The target is an antitoxin Xre/MbcA/ParS-like toxin-binding domain-containing protein from the unclassified Parcubacteria group.

Target sequence: MCEIEGGPPRSPEQVEFLTRITNCLSGTYNSKGILEWFFRAREELKGKSPADILFANSDWKPENPEPQLILQLAQSLCGPGDST

Starting nanobody, numbered sequentially along the chain: EVQLLESGGGLVQAGDSLRLSCAASGRVVILYPMGWFRQAPGKEREFVAAINPLGDSTYYADSVKGRFTISRDNAKNTVYLQMNSLKPEDTAIYYCAANTSYFGRLSARPEKYDYWGQGTQVTVSS

Predicted starting complex, target first:
Amino acid sequence: MCEIEGGPPRSPEQVEFLTRITNCLSGTYNSKGILEWFFRAREELKGKSPADILFANSDWKPENPEPQLILQLAQSLCGPGDST
Amino acid sequence: EVQLLESGGGLVQAGDSLRLSCAASGRVVILYPMGWFRQAPGKEREFVAAINPLGDSTYYADSVKGRFTISRDNAKNTVYLQMNSLKPEDTAIYYCAANTSYFGRLSARPEKYDYWGQGTQVTVSS
Repeated sequence: MCEIEGGPPRSPEQVEFLTRITNCLSGTYNSKGILEWFFRAREELKGKSPADILFANSDWKPENPEPQLILQLAQSLCGPGDST
Repeated sequence: EVQLLESGGGLVQAGDSLRLSCAASGRVVILYPMGWFRQAPGKEREFVAAINPLGDSTYYADSVKGRFTISRDNAKNTVYLQMNSLKPEDTAIYYCAANTSYFGRLSARPEKYDYWGQGTQVTVSS
């Protein structure tokens, strides 16, 4: 669990992005599995977890490279067509 | 998007127990720390308890330690507050809140919480 001083609330765009990821994961995982997915370290993220990138601070944007890679990892479980 | 709805409040006698529930709309809420706050008439809103997303770390106001227990059931997207050994000074409107600024330790500061329920009244008579 990341222990960083709290920052500003997430923007509506960030909340929507997290919602897209959790919706994709919900097709494969229950609630505990979704949480474990976010905290699991990933070689694709150079040893970081999705939580290290998305929860450590609020200065990221959905279109940034690392958030997009996280979305791609989630979409391997639900397919890219879910957003059409 | 995210809506929080408290329930389970009511009128009880001192020494009784009561369990509050906070139902959340939206699965994204399982990612957030959650808290309970309360506000008595004529007083400022005060922190009661907070719980992390996994449910394995909790933090309590000194006035409720040992009597109240916060828990969550992420399968039901619900947060609970078990209140035992209730006292007249526990009388208040109780609010559930979610903290989407998920970057630190559990917070007792209301300004860190950006989604709030409408509240449920708990009245404890002597």

All structures and changes in binding described here come from computation, not experiment.

## Round 1: Positions 101 and 102

The CDR3 mutations S101A and Y102M leave predicted affinity essentially unchanged. Neither the starting nanobody nor the variant settles into a reliable pose, so there are no contacts to compare. The starting design remains the baseline.

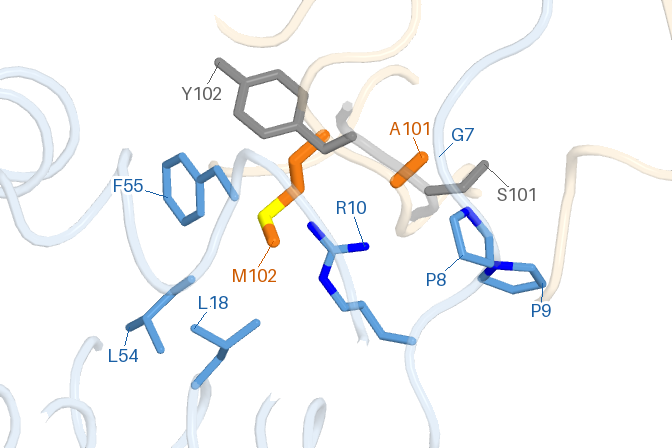
S101A and Y102M near target R10 and F55, with old side chains gray, new ones orange and target residues blue. These views use one predicted model apiece and draw its polar contacts as dashes; the discussion ignores those that don't recur across predictions.

## Round 2: Positions 30, 52 and 53

Combining I30Y in CDR1 with N52Y and P53A in CDR2 decreases predicted affinity. The mutations add two aromatic rings and remove a rigid proline, but with both poses uncertain, the cause is unclear. None is kept.

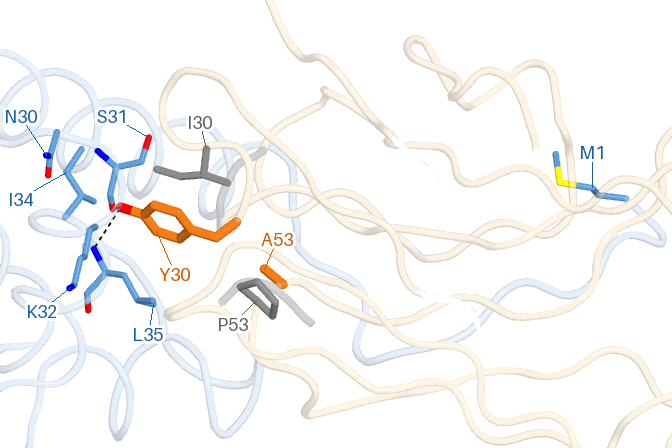
I30Y and P53A with target S31, I34 and L35.

## Round 3: Positions 102 and 103

With Y102M and F103P in CDR3, predicted affinity increases. A well-defined pose emerges, in which P103 packs against target R10 and F55, while M102 brushes those residues and target G6, A56 and N57. Y102M brought no gain alongside S101A, which suggests that replacing F103 matters, perhaps by letting the loop sit closer. This variant becomes the baseline.

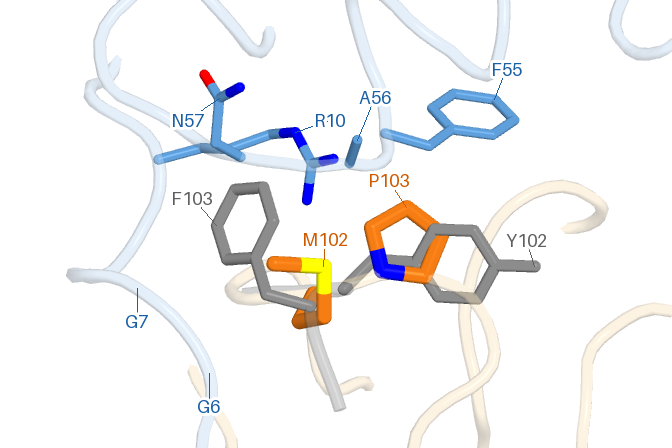
F103P and Y102M near target R10 and F55, with the two designs superimposed.

## Round 4: Positions 31, 32 and 101

Predicted affinity decreases sharply with L31I and Y32A in CDR1 and S101T in CDR3. In the baseline, L31 rests against target T22, F38 and F55, Y32 grazes target V15 and L18, and S101 lies lightly along target residues 7–10. The variant has no dependable pose. Losing the ring at 32 or adding a branch at 31 or 101 could be responsible, and all three mutations are dropped.

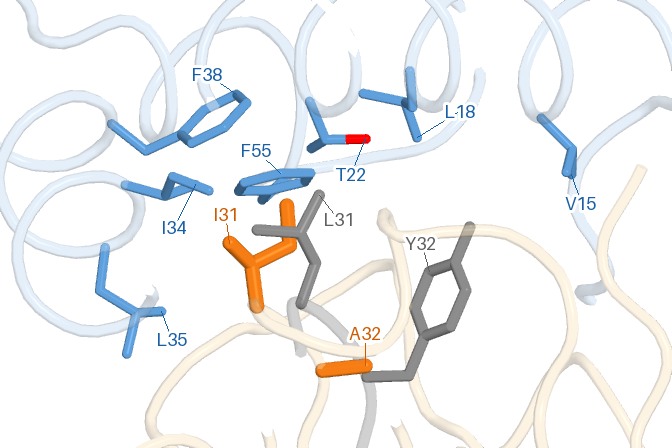
L31I and Y32A with target V15, L18, F38 and F55.

## Round 5: Positions 105, 107 and 115

R105N, S107D and Y115G, all in CDR3, cause a large decrease in predicted affinity, and the pose becomes uncertain. R105 previously lay against target I4 and E5, Y115 just reached target V15, and S107 had no lasting contact. Removing a positive charge and adding a negative one plausibly suits this acidic stretch of the target poorly. The baseline stands.

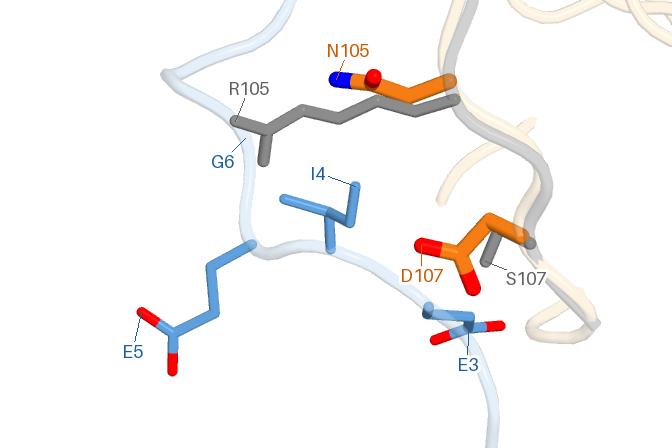
R105N and S107D near target E3, I4 and E5, overlaid on the baseline pose.

## Round 6: Positions 103 and 105

The CDR3 pair P103D and R105W greatly decreases predicted affinity and leaves no reliable pose. Aspartate puts a charge where proline packed against target R10 and F55, while tryptophan removes the positive charge beside target E5. Either could be costly, and neither is kept.

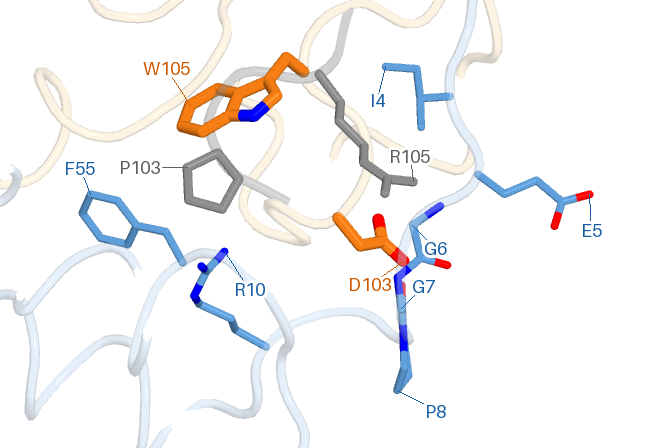
P103D and R105W near target E5, R10 and F55, overlaid on the baseline pose.

## Round 7: Positions 54, 101 and 103

Predicted affinity increases when L54K in CDR2 joins S101A and P103G in CDR3. The backbone of A101 now hydrogen-bonds to target R10, and binder T100 gains a backbone-to-backbone bond with the same residue.

Some packing is given up. K54 only skims target L35, where leucine packed, and G103 only skims target G6 and F55. Binder L31 and A108 lose target T22 and M1, respectively. Small residues may let CDR3 align its backbone with the target loop, though no mutation can be credited alone. All three enter the baseline.

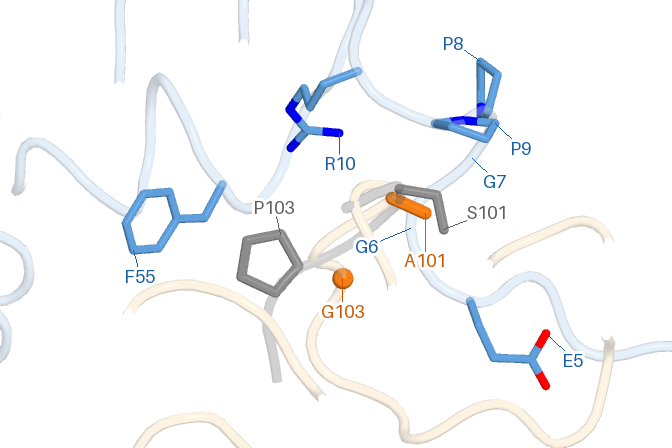
S101A and P103G beside target residues 5–10 and F55.

## Round 8: Positions 28, 102 and 106

V28I in CDR1, with M102W and L106H in CDR3, decreases predicted affinity steeply, and the pose is lost. In the baseline, V28 packs against target L18 and T19, M102 nestles among target R10, L18 and F55, and L106 has no consistent contact. Enlarging either packed side chain may crowd the interface. The variant is set aside.

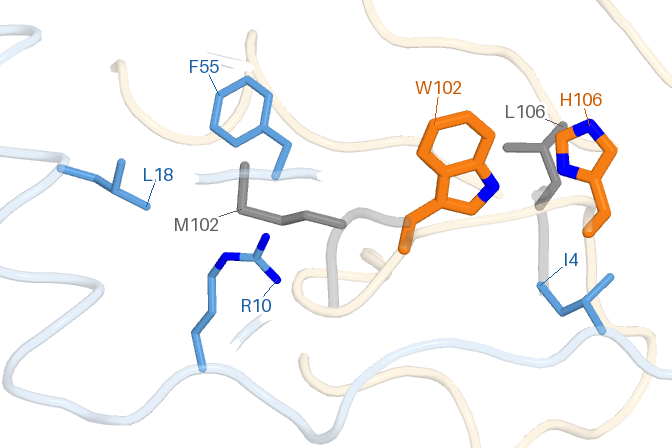
M102W and L106H with target I4, R10, L18 and F55.

## Round 9: Positions 101 and 105

A large decrease in predicted affinity follows A101L and R105E in CDR3. The variant cannot be placed reliably. Leucine may be too bulky where the A101 backbone bonds to target R10, and glutamate could repel target E5, which R105 lightly touched. The baseline is retained.

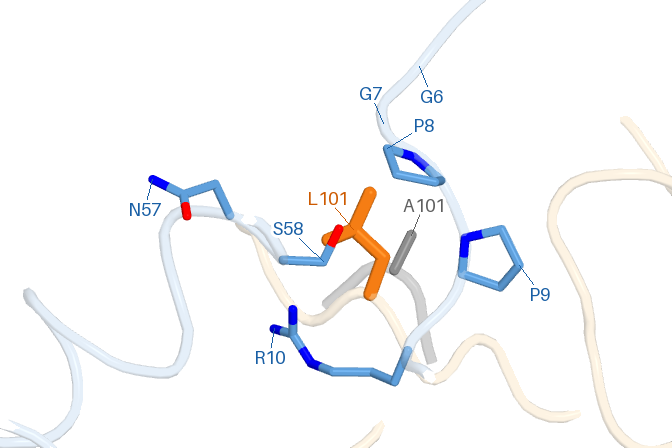
A101L beside target residues 6–10.

## Round 10: Positions 31, 112 and 114

With L31Y in CDR1 and K112H and D114F in CDR3, predicted affinity decreases markedly, and no clear pose remains. Three contacts are disturbed at once: L31 against target L18, F38 and F55, the hydrogen bond from K112 to the target G7 backbone, and D114 against target P9. Histidine may be too short to replace lysine, but the effects cannot be separated. None is adopted.

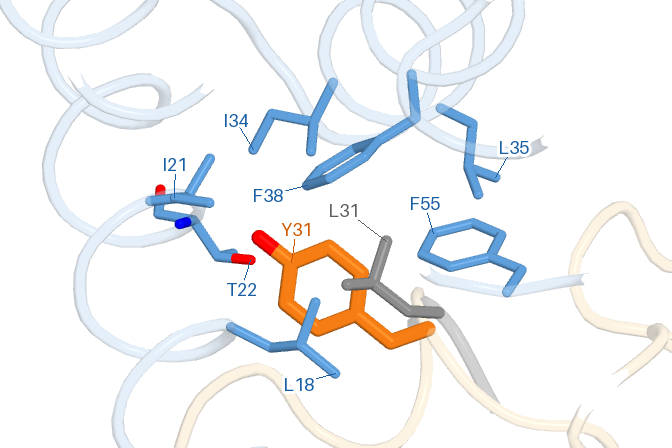
L31Y among target L18, F38 and F55, overlaid on the baseline pose.

## Round 11: Positions 27 and 105

R27L in CDR1 and R105K in CDR3 strongly decrease predicted affinity, leaving the pose unresolved. A leucine side chain cannot make the hydrogen bond that R27 formed with target S31. Lysine preserves the charge near target E5, so the loss of R27 or of arginine's particular shape at 105 may be to blame. Both arginines stay.

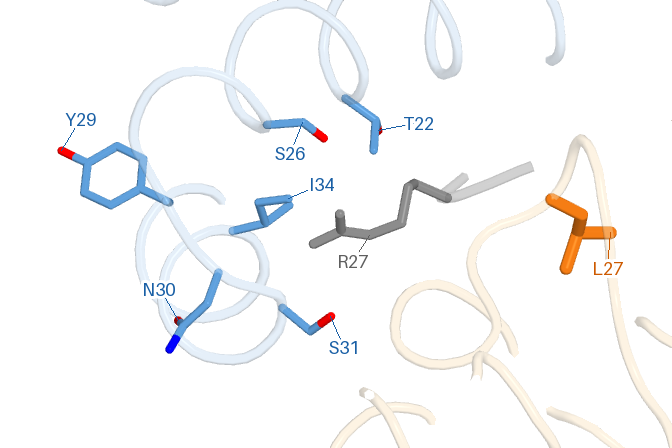
R27L near target S26, N30 and S31, overlaid on the baseline pose.

## Round 12: Positions 31 and 54

Predicted affinity decreases substantially with L31F in CDR1 and K54W in CDR2, and the model finds no convincing pose. Both mutations add large rings, one where L31 packed against target L18, F38 and F55, the other where K54 grazed target L35. Hydrophobic bulk may help only if it fits. The baseline is unchanged.

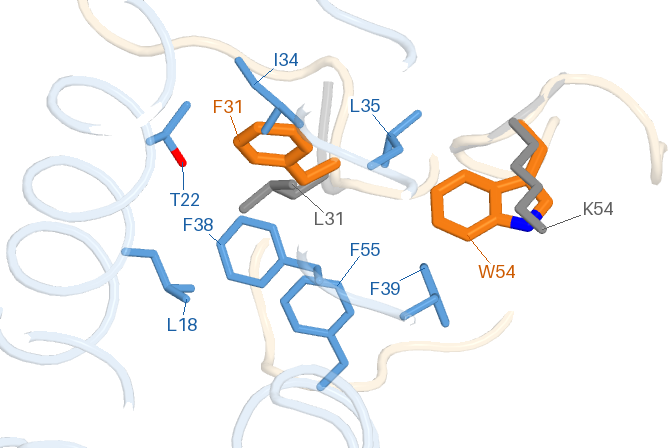
L31F and K54W near target L35, F38 and F55, overlaid on the baseline pose.

## Round 13: Positions 102, 109 and 112

The CDR3 mutations M102S, R109P and K112Q decrease predicted affinity. S102 contacts target N57 in place of the R10, L18 and F55 that methionine reached. P109 loses a light touch on target E5, and Q112 loses the bond to the target G7 backbone. Binder T100 and A101 each give up a hydrogen bond to target R10. Binder L31 regains target T22, apparently too little to offset the looser CDR3, and the variant is discarded.

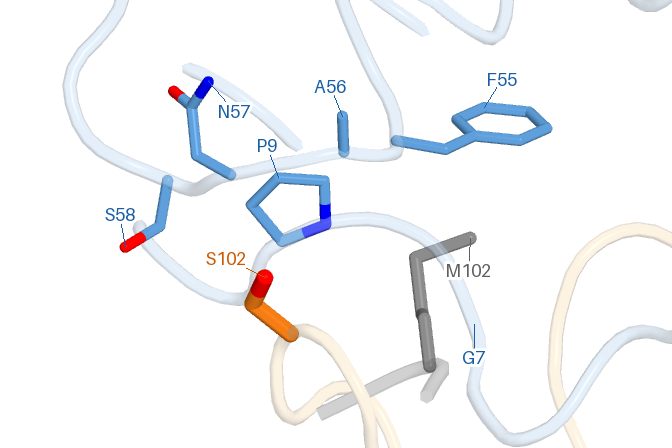
M102S near target F55, A56 and N57, with the two designs superimposed.

## Round 14: Positions 31 and 100

Pairing L31Y in CDR1 with T100Q in CDR3 decreases predicted affinity. Y31 hydrogen-bonds to target T22 and packs against target I34, L35, F38 and F55, but the pose shifts. Binder V28 loses target T19, and binder I30 loses target S31 and I34. Q100 packs on target P9 and bonds to the target R10 backbone, yet lacks the bonds that the T100 backbone made. A residue can thus gain contacts while the interface as a whole suffers. Neither mutation is kept.

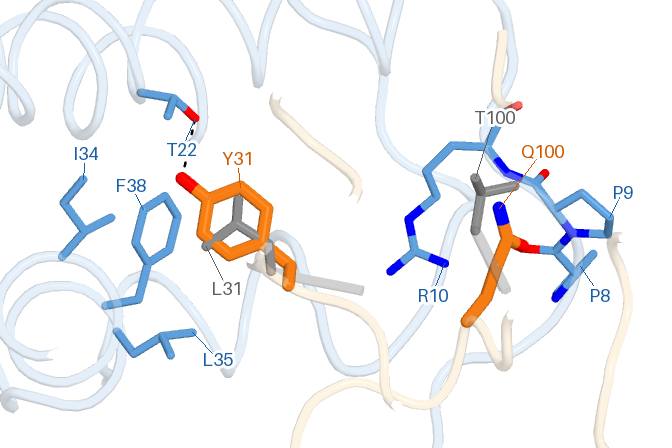
L31Y and T100Q with target P9, R10, T22 and F38.

## Round 15: Positions 32 and 56

Y32F in CDR1 and D56T in CDR2 produce a large increase in predicted affinity. The contacts do not explain it: F32 grazes target V15 and L18 just as tyrosine did, and position 56 has no stable contact before or after. Removing a hydroxyl beside nonpolar residues could help, as could removing a negative charge. Both mutations join the baseline.

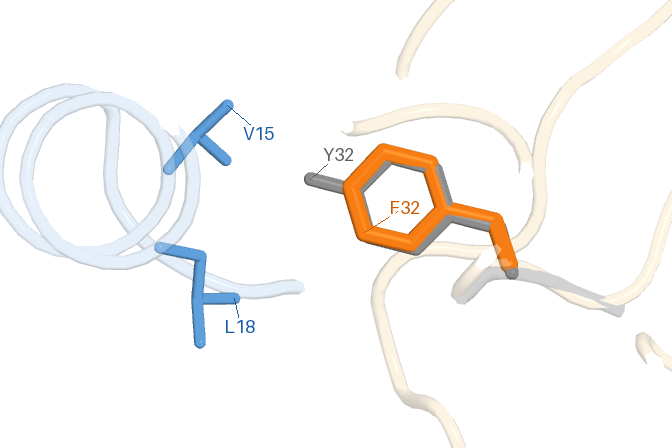
Y32F beside target V15 and L18.

## Round 16: Positions 31 and 114

With L31I in CDR1 and D114G in CDR3, predicted affinity increases. I31 keeps leucine's packing against target L18, F38 and F55, while G114 touches target P9 more lightly than aspartate did. Binder T100 now packs on P9, although its side chain loses a bond to the target R10 backbone. Binder S107 and K112 gain hydrogen bonds to target E5 and the G6 backbone, respectively.

Removing the aspartate may let CDR3 settle closer. The result also suggests that the decrease in round 4 arose from the accompanying mutations or the earlier background. Both mutations are kept.

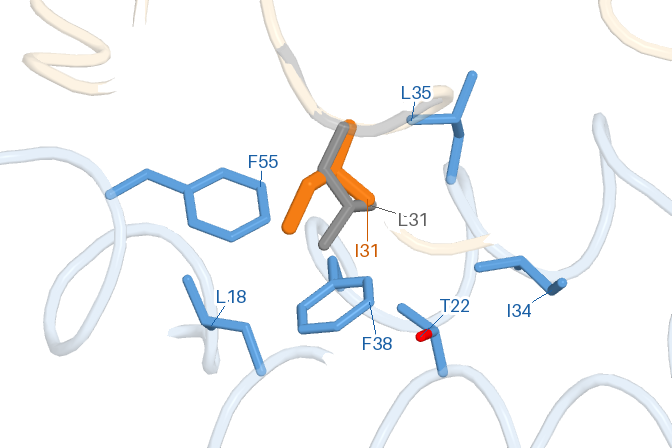
L31I among target L18, F38 and F55.

## The resulting design

The best design overall comes from round 16: EVQLLESGGGLVQAGDSLRLSCAASGRVVIIFPMGWFRQAPGKEREFVAAINPKGTSTYYADSVKGRFTISRDNAKNTVYLQMNSLKPEDTAIYYCAANTAMGGRLSARPEKYGYWGQGTQVTVSS

It carries L31I, Y32F, L54K, D56T, S101A, Y102M, F103G and D114G. Its interface is confidently modelled, and its predicted affinity is far above that of the start.

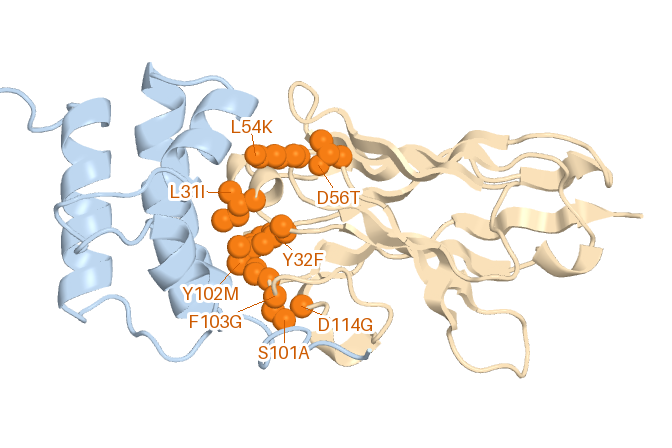
The final complex, with the target pale blue, the binder pale orange and the changed side chains as orange spheres.

## What the target wants

On the target's helices, the predictions favor nonpolar side chains of the right size. Binder I31 sits against target L18, F38 and F55, with binder V28 on target L18 and T19, I30 on S31 and I34, and P53 on L35. Binder F32 and Y115 cover target V15, and the flexible binder M102 spans target R10 and F55.

Along the target's N-terminal loop, they favor backbone hydrogen bonds and positive charge. Binder T100 and A101 bond to target R10, probably helped by small residues at 101 and 103. Binder K112 bonds to the backbone of target G6 and G7, and binder R105 packs on target E3. Target E5 takes a hydrogen bond from binder S107 and a salt bridge from binder R109.

The predictions argue against aromatic rings at binder position 31, extra bulk at 101 or 102, new acidic residues in CDR3, and replacing R27, T100, R105 or K112. Because every round combines mutations, these are patterns across variants, not isolated effects.